A binder at this site must cover exposed aromatic and aliphatic side chains while satisfying the polar groups among them. The target is a chromosome organization and biogenesis-related protein from Trichosporon asahii var. asahii, and the binder is a nanobody. All structures and changes in binding described here are predicted, not measured.

Target: MADPSSSGSGPRQLPVNLFTRSDSYAIPQSTYFIPADWRRFQLSELINKVLGHGGDSGVAPVPFDFVVEGEVLRGSLENWVKRHRGDDEETAISIEYMQSVMPPTEAGRWEQEDWVSGISLQRKG

Starting nanobody: EVQLVESGGGLVQPGGSLRLSCAASGFTISDYAIAWFRQAPGKEREGVSGIYPFFGSPYYADSVKGRFTISSDNAKNTVYLQMNSLRPEDTAVYYCARIPLLGRPLDDPSGVDYWGKGTLVTVSS

In silico complex, binder last:
């Protein structure tokens, strides 16, 4: 049996634990193996496929964002691992996912009304 | 029922090329990963190349990187392996394999949930 565990010869996949605080988007909690070069797009499509969105369900895919151990994922999983774990790719990575909030400018015509309107928003809440 | 039917094997001279096809039926390839494994006489089955057809994410074993190209035609539910610059050590039975999206790494035969019947590739003078 070939054993590529020493380095560099097989596909790099990272052990991850995926979870969400939204009961409607929850998937079975387990350790999964995800290609290290995947980014938000691939992860979002994976969650949607596991949830059955876009199949024969008639439910459109939901855009998701991902928080990797407290940090929003902005690049690939391997980029995050290098920054936080160095060469340790054996410890499972805890990843929270949640529905994306679409920017107003992409949602409608007057969300492009002008950037100036966004400056006047000072409320929280 | 699930079927994976390989074709395109044959006898070729060193330096030659072959294109293998894996026609899938009974499931949609974009819901899975599809991989090629090979087994030479007296050796264990080893991962060669794989793809996630929905995402277009290819994997290549180091021994074939730069010489082999995997692709999919999702409309035809078919995966292809273009094999160029063939060498005698590429002689093997090549198997198409289905792997769950949330599963084991693509070069791990224990993660395969369905095997094709195989197609023989012989590279010889």
């Amino acid at each position: 049996m070939a054993d590529p565990s020493s380095s560099g010869s097989g596909p790099r996949q990272l052990p991850v634990n995926l979870f969400t605080r939204s009961d409607s988007y929850a998937i079975p909690q387990s350790t999964y193996f995800i290609p290290a070069d995947w980014r938000r797009f691939q992860l979002s499509e994976l969650i949607n496929k596991v949830l059955g969105h876009g199949g024969d369900s008639g439910v459109a895919p939901v855009p998701f964002d991902f928080v990797v151990e407290g940090e929003v994922l902005r690049g690939s999983l391997e980029n995050w691992v290098k920054r936080h774990r160095g060469d340790d790719e054996e410890t499972a990575i805890s990843i929270e996912y949640m529905q994306s909030v679409m920017p107003p400018t992409e949602a409608g015509r007057w969300e492009q009304e002008d950037w100036v309107s966004g400056i006047s928003l000072q409320r929280k809440g | 029922e699930v079927q994976l039917v390989e074709s395109g094997g044959g006898l070729v001279q060193p330096g030659g090329s072959l294109r293998l096809s894996c026609a899938a039926s009974g499931f949609t390839i974009s819901d899975y990963a599809i991989a090629w494994f090979r087994q030479a006489p007296g050796k264990e089955r080893e991962g060669v190349s794989g793809i996630y057809p929905f995402f277009g994410s290819p994997y290549y074993a180091d021994s074939v990187k730069g010489r082999f190209t995997i692709s999919s035609d999702n409309a035809k539910n078919t995966v292809y392996l273009q094999m160029n610059s063939l060498r005698p050590e590429d002689t093997a039975v090549y198997y198409c394999a289905r792997i769950p999206l949330l599963g084991r790494p693509l070069d791990d035969p224990s993660g395969v949930d369905y095997w094709g019947k195989g197609t023989l590739v012989t590279v010889s003078s």

Numbering is sequential along each chain, not by an antibody scheme. Mutations are always in the nanobody, and each variant is compared with the baseline, the best design so far.

Q: What happens with aspartate in place of Tyr52, leucine in place of Phe55 and serine in place of Asp107?

A: The combination is predicted to be strongly deleterious, with no reliable placement on the target. In the baseline, CDR2's Tyr52 hydrogen-bonds to target Gln13 and rests against Pro35 and Trp38, while Phe55 covers target Trp38, Gln42, Glu45 and Leu46. A small, charged aspartate plausibly suits the nonpolar rings poorly.

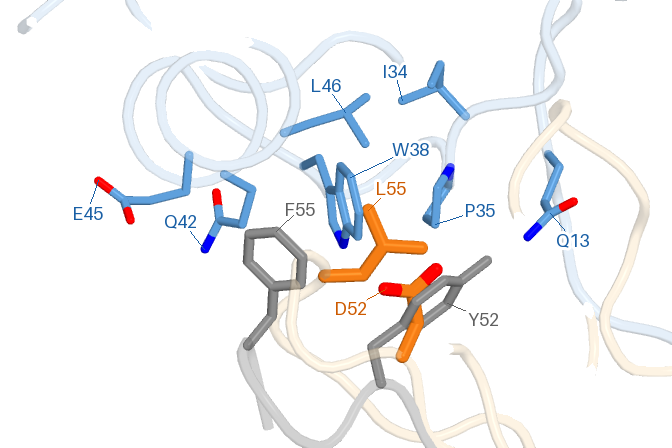
Leucine 55 and aspartate 52 (orange) replace the old side chains (gray) near target Gln13 and Trp38 (blue), overlaid on the baseline pose. These views use one predicted model apiece and draw its polar contacts as dashes; a bond that most other predictions lack is treated as absent in the text.

Q: What about valine in place of Tyr52, tyrosine in place of Phe55 and tyrosine in place of Leu102?

A: These too are predicted to be strongly deleterious, leaving the pose uncertain. Valine cannot supply Tyr52's hydrogen bond, and CDR3's Leu102 normally nestles among target Tyr32, Leu46 and Val50, where tyrosine may not fit.

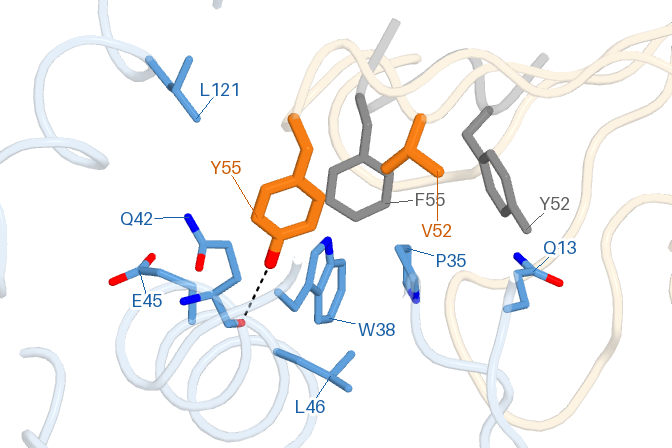
Tyrosine 55 and valine 52 appear with target Gln13, Pro35 and Trp38.

Q: How does the nanobody fare with leucine in place of Phe54, arginine in place of Pro105 and alanine in place of Gly111?

A: The set is predicted to be beneficial and becomes the baseline. Arg105 keeps proline's contact with target Phe33 and also reaches Pro11, hydrogen-bonding to its backbone. That may explain the gain, since Leu54 only grazes target Lys49, where phenylalanine packed, and position 111 makes no lasting contact.

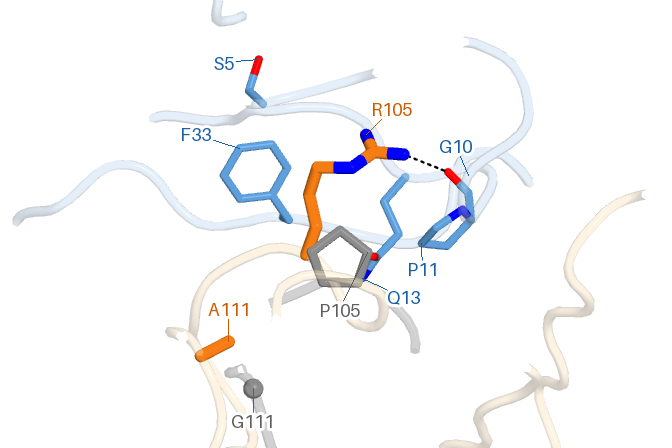
Arginine 105 and alanine 111 are shown with target Pro11 and Phe33.

Q: What does alanine in place of Leu101 do?

A: It is predicted to be deleterious. Leucine lies against target Leu46 and Lys49, which alanine seems too short to reach. The nanobody shifts, and its losses include Tyr52's hydrogen bond to target Gln13.

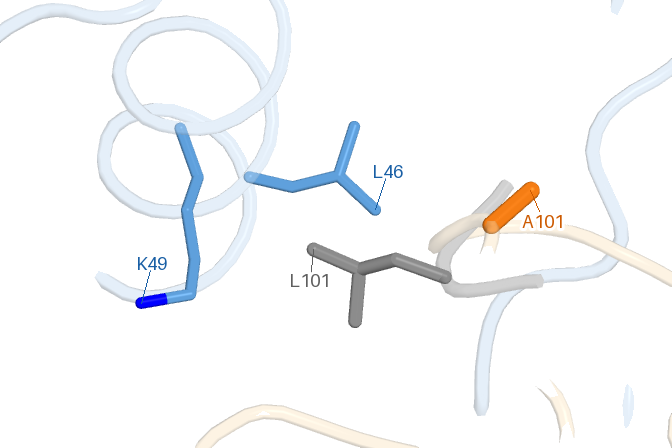
Alanine 101 appears with target Leu46 and Lys49.

Q: And methionine in place of Ser57, asparagine in place of Tyr59 and isoleucine in place of Leu102?

A: A strongly deleterious effect is predicted, without a dependable complex. Methionine would forfeit serine's hydrogen bond to target Trp38, and asparagine offers less surface than tyrosine to target Gly10 and Pro11. Isoleucine's different branching may also matter.

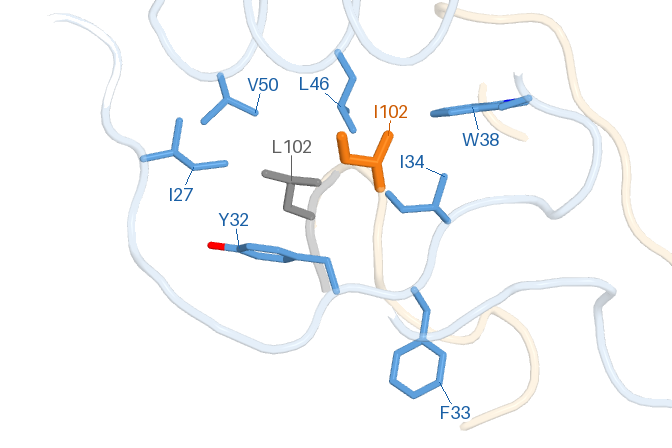
Isoleucine 102 is overlaid on the baseline pose near target Tyr32, Leu46 and Val50.

Q: What follows from tyrosine in place of Arg105?

A: This mutation alone is predicted to be strongly deleterious. Arginine contacts target Pro11 and Phe33, and a rigid ring may not fit where its flexible chain does. With no trustworthy pose, that remains conjecture.

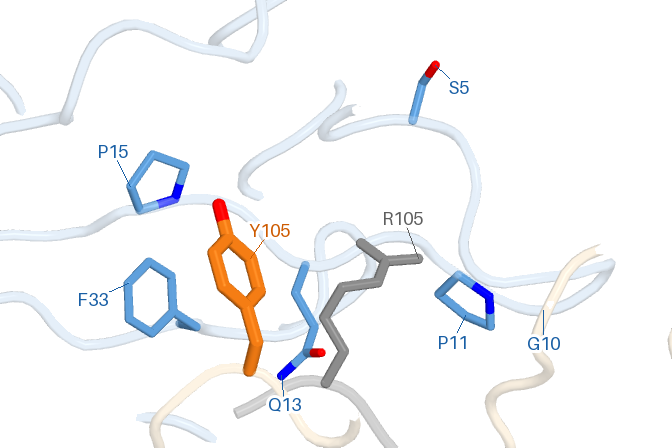
Tyrosine 105 is shown with target Pro11 and Phe33.

Q: What of aspartate in place of Ser57, arginine in place of Tyr59 and phenylalanine in place of both Leu102 and Leu106?

A: Together they are predicted to be strongly deleterious, and no clear pose emerges. Baseline Leu106 touches target Pro11 and bonds through its backbone to Gln13. Added bulk in CDR3 or new charges in CDR2 could be responsible.

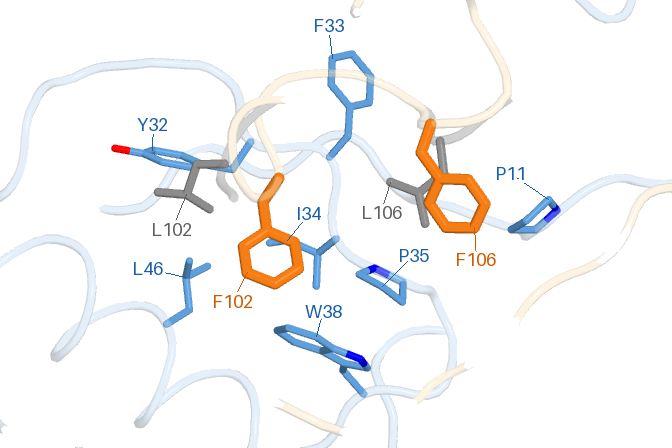
Phenylalanines 102 and 106 appear with target Pro11, Tyr32 and Leu46.

Q: How about tyrosine in place of both Phe55 and Ser57, glycine in place of Arg104 and methionine in place of Leu106?

A: The variant is predicted to be strongly deleterious, its placement unresolved. Positions 55 and 57 both meet target Trp38 in the baseline, so two tyrosines might crowd it.

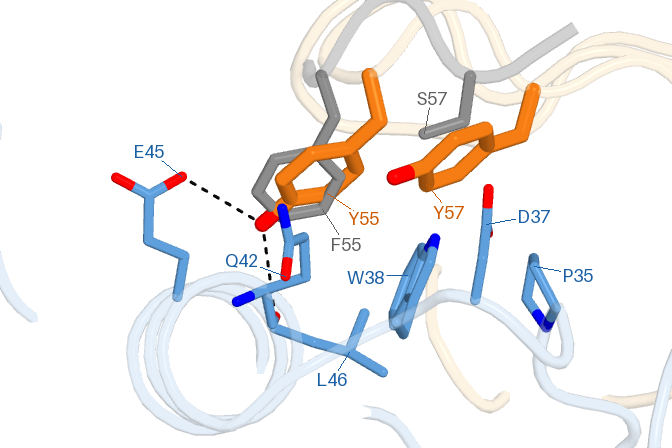
Tyrosines 55 and 57 are shown with target Trp38, Gln42 and Glu45.

Q: What comes of tyrosine in place of Phe55, lysine in place of Arg105 and glutamine in place of both Leu102 and Asp107?

A: The prediction is strongly deleterious, again without a settled pose. Glutamine at 102 would bring a polar amide to target Leu46 and Val50, one plausible cost among several.

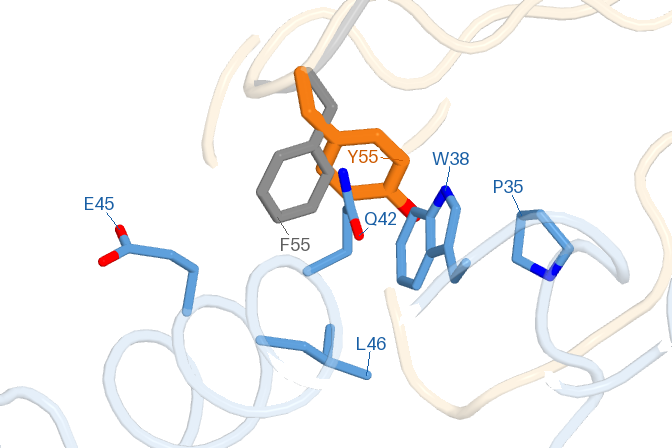
Tyrosine 55 is overlaid on the baseline pose near target Trp38 and Glu45.

Q: What does proline in place of Arg104 do?

A: It is predicted to be strongly beneficial and is carried forward. Both residues merely brush target Phe33, so direct contact does not explain the gain. Elsewhere, Phe55 gains packing against target Phe41, and Leu106 against target Gln13. Proline restricts the backbone and may hold CDR3 in a suitable shape.

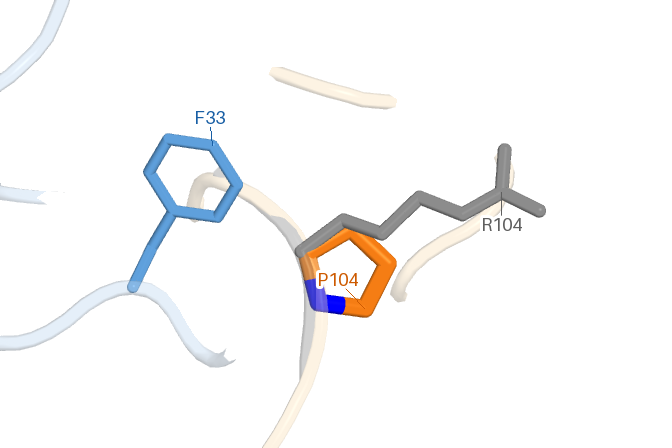
Proline 104 appears with target Phe33.

Q: And leucine in place of both Phe55 and Tyr59, alanine in place of Arg105 and asparagine in place of Asp107?

A: These are predicted to be beneficial, and all join the baseline. Leu59 extends tyrosine's contact with target Pro11 to Gln13 and Pro35, while Ser57 gains packing and a hydrogen bond with target Trp38. This may outweigh the losses: Leu55 gives up target Phe41, and Ala105 and Asn107 leave target Pro11. No single mutation can take the credit.

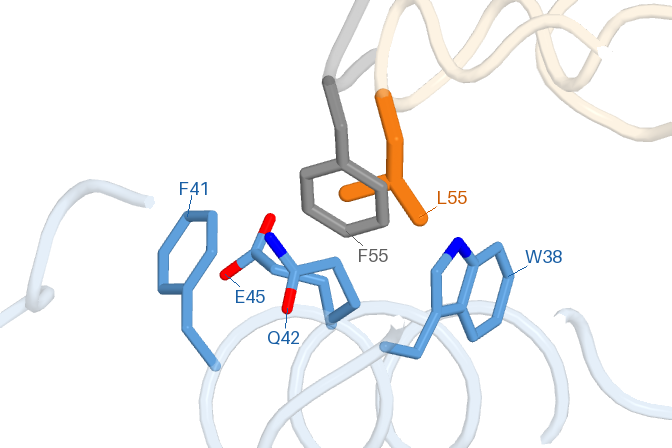
Leucine 55 is shown with target Trp38, Phe41, Gln42 and Glu45.

Q: What happens with serine in place of Leu102, proline in place of Gly103 and arginine in place of Leu106?

A: The result is predicted to be strongly deleterious, with no credible complex. Serine removes most of Leu102's nonpolar surface, and proline could disrupt Gly103's backbone hydrogen bond with target Phe33.

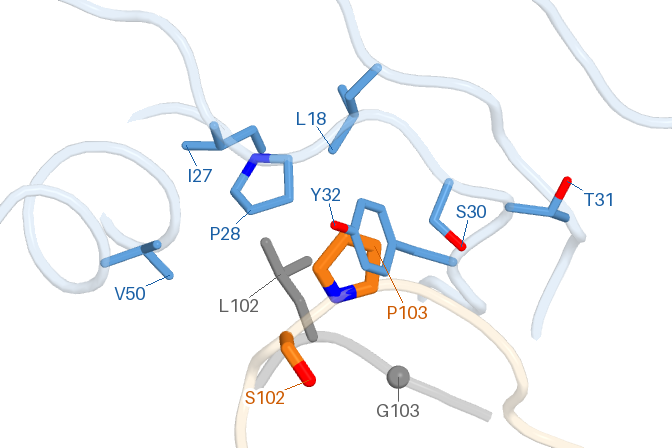
Serine 102 and proline 103 are overlaid on the baseline pose near target Tyr32 and Val50.

Q: What about tyrosine in place of Leu102 on its own?

A: It is predicted to be strongly deleterious. Where leucine packs among target Tyr32, Leu46 and Val50, tyrosine only skims target Ser30 and Tyr32. This hydrophobic patch apparently suits a compact aliphatic group better than a phenol ring.

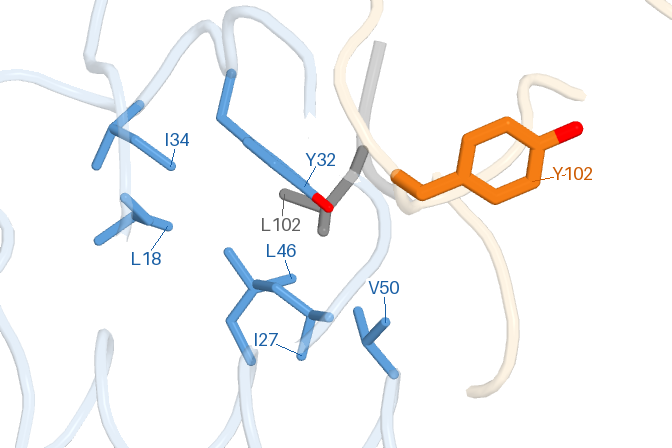
Tyrosine 102 appears with target Tyr32, Leu46 and Val50.

Q: How do tryptophan in place of Tyr52, tyrosine in place of Leu59, phenylalanine in place of Leu101 and serine in place of Pro104 fare?

A: They are predicted to be strongly deleterious, and the pose is doubtful. Larger rings may crowd contacts around target Pro35 and Leu46, while serine may loosen CDR3.

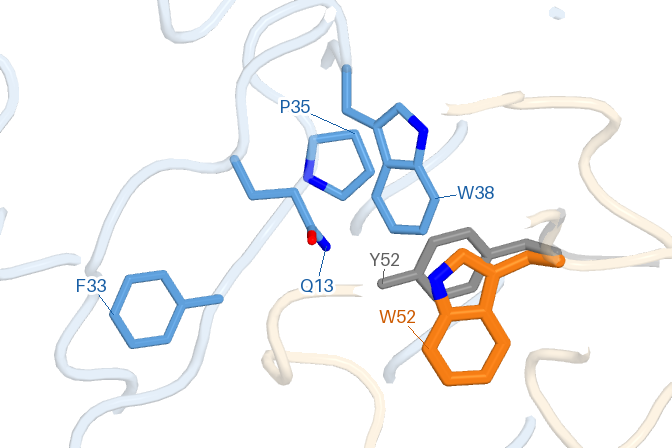
Tryptophan 52 is overlaid on the baseline pose near target Gln13, Pro35 and Trp38.

Q: What of asparagine in place of Ser30, tryptophan in place of Tyr52, serine in place of Pro104 and proline in place of Ala105?

A: This variant is predicted to be strongly deleterious. Trp52 still covers target Pro35 and Trp38 but lacks tyrosine's hydrogen bond to Gln13, which now bonds to the nanobody's Ser104 backbone. The pose shifts, and Asp31, Leu55 and Leu101 lose packing against target Lys49, Gln42 and Leu46, respectively.

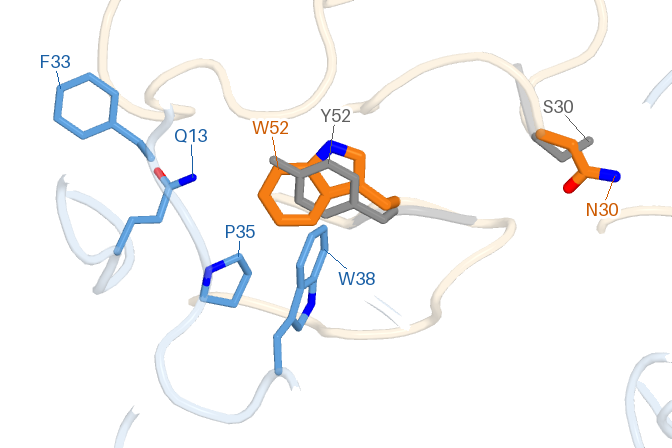
Tryptophan 52 and asparagine 30 appear with target Gln13 and Trp38, the old nanobody overlaid on the new pose.

The best design carries Leu54, Leu55, Leu59, Pro104, Ala105, Asn107 and Ala111, together predicted to be strongly beneficial relative to the start, with a confidently modelled interface.

Its sequence: EVQLVESGGGLVQPGGSLRLSCAASGFTISDYAIAWFRQAPGKEREGVSGIYPLLGSPLYADSVKGRFTISSDNAKNTVYLQMNSLRPEDTAVYYCARIPLLGPALNDPSAVDYWGKGTLVTVSS

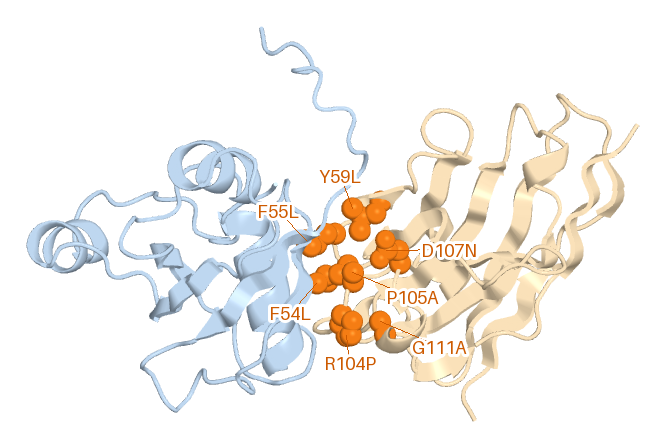
The final complex shows the target in pale blue, the nanobody in pale orange and the mutated side chains as orange spheres.

The predictions favor leucines at nanobody positions 101 and 102, covering target Leu46 and Val50, followed by Gly103 bonding to the backbone of target Phe33 and a proline at 104. In CDR2 they favor Tyr52 and a small Ser57, hydrogen-bonded to target Gln13 and Trp38 respectively, with leucines packing alongside. Asp31's salt bridge to target Lys49 and Leu106's backbone bond to target Gln13 complete the interface.

They argue most clearly against alanine at 101 and tyrosine at 102 or 105. Every variant replacing Tyr52, Ser57 or Leu102, or placing tyrosine at 55, is also disfavored, though that evidence comes mostly from combined mutations.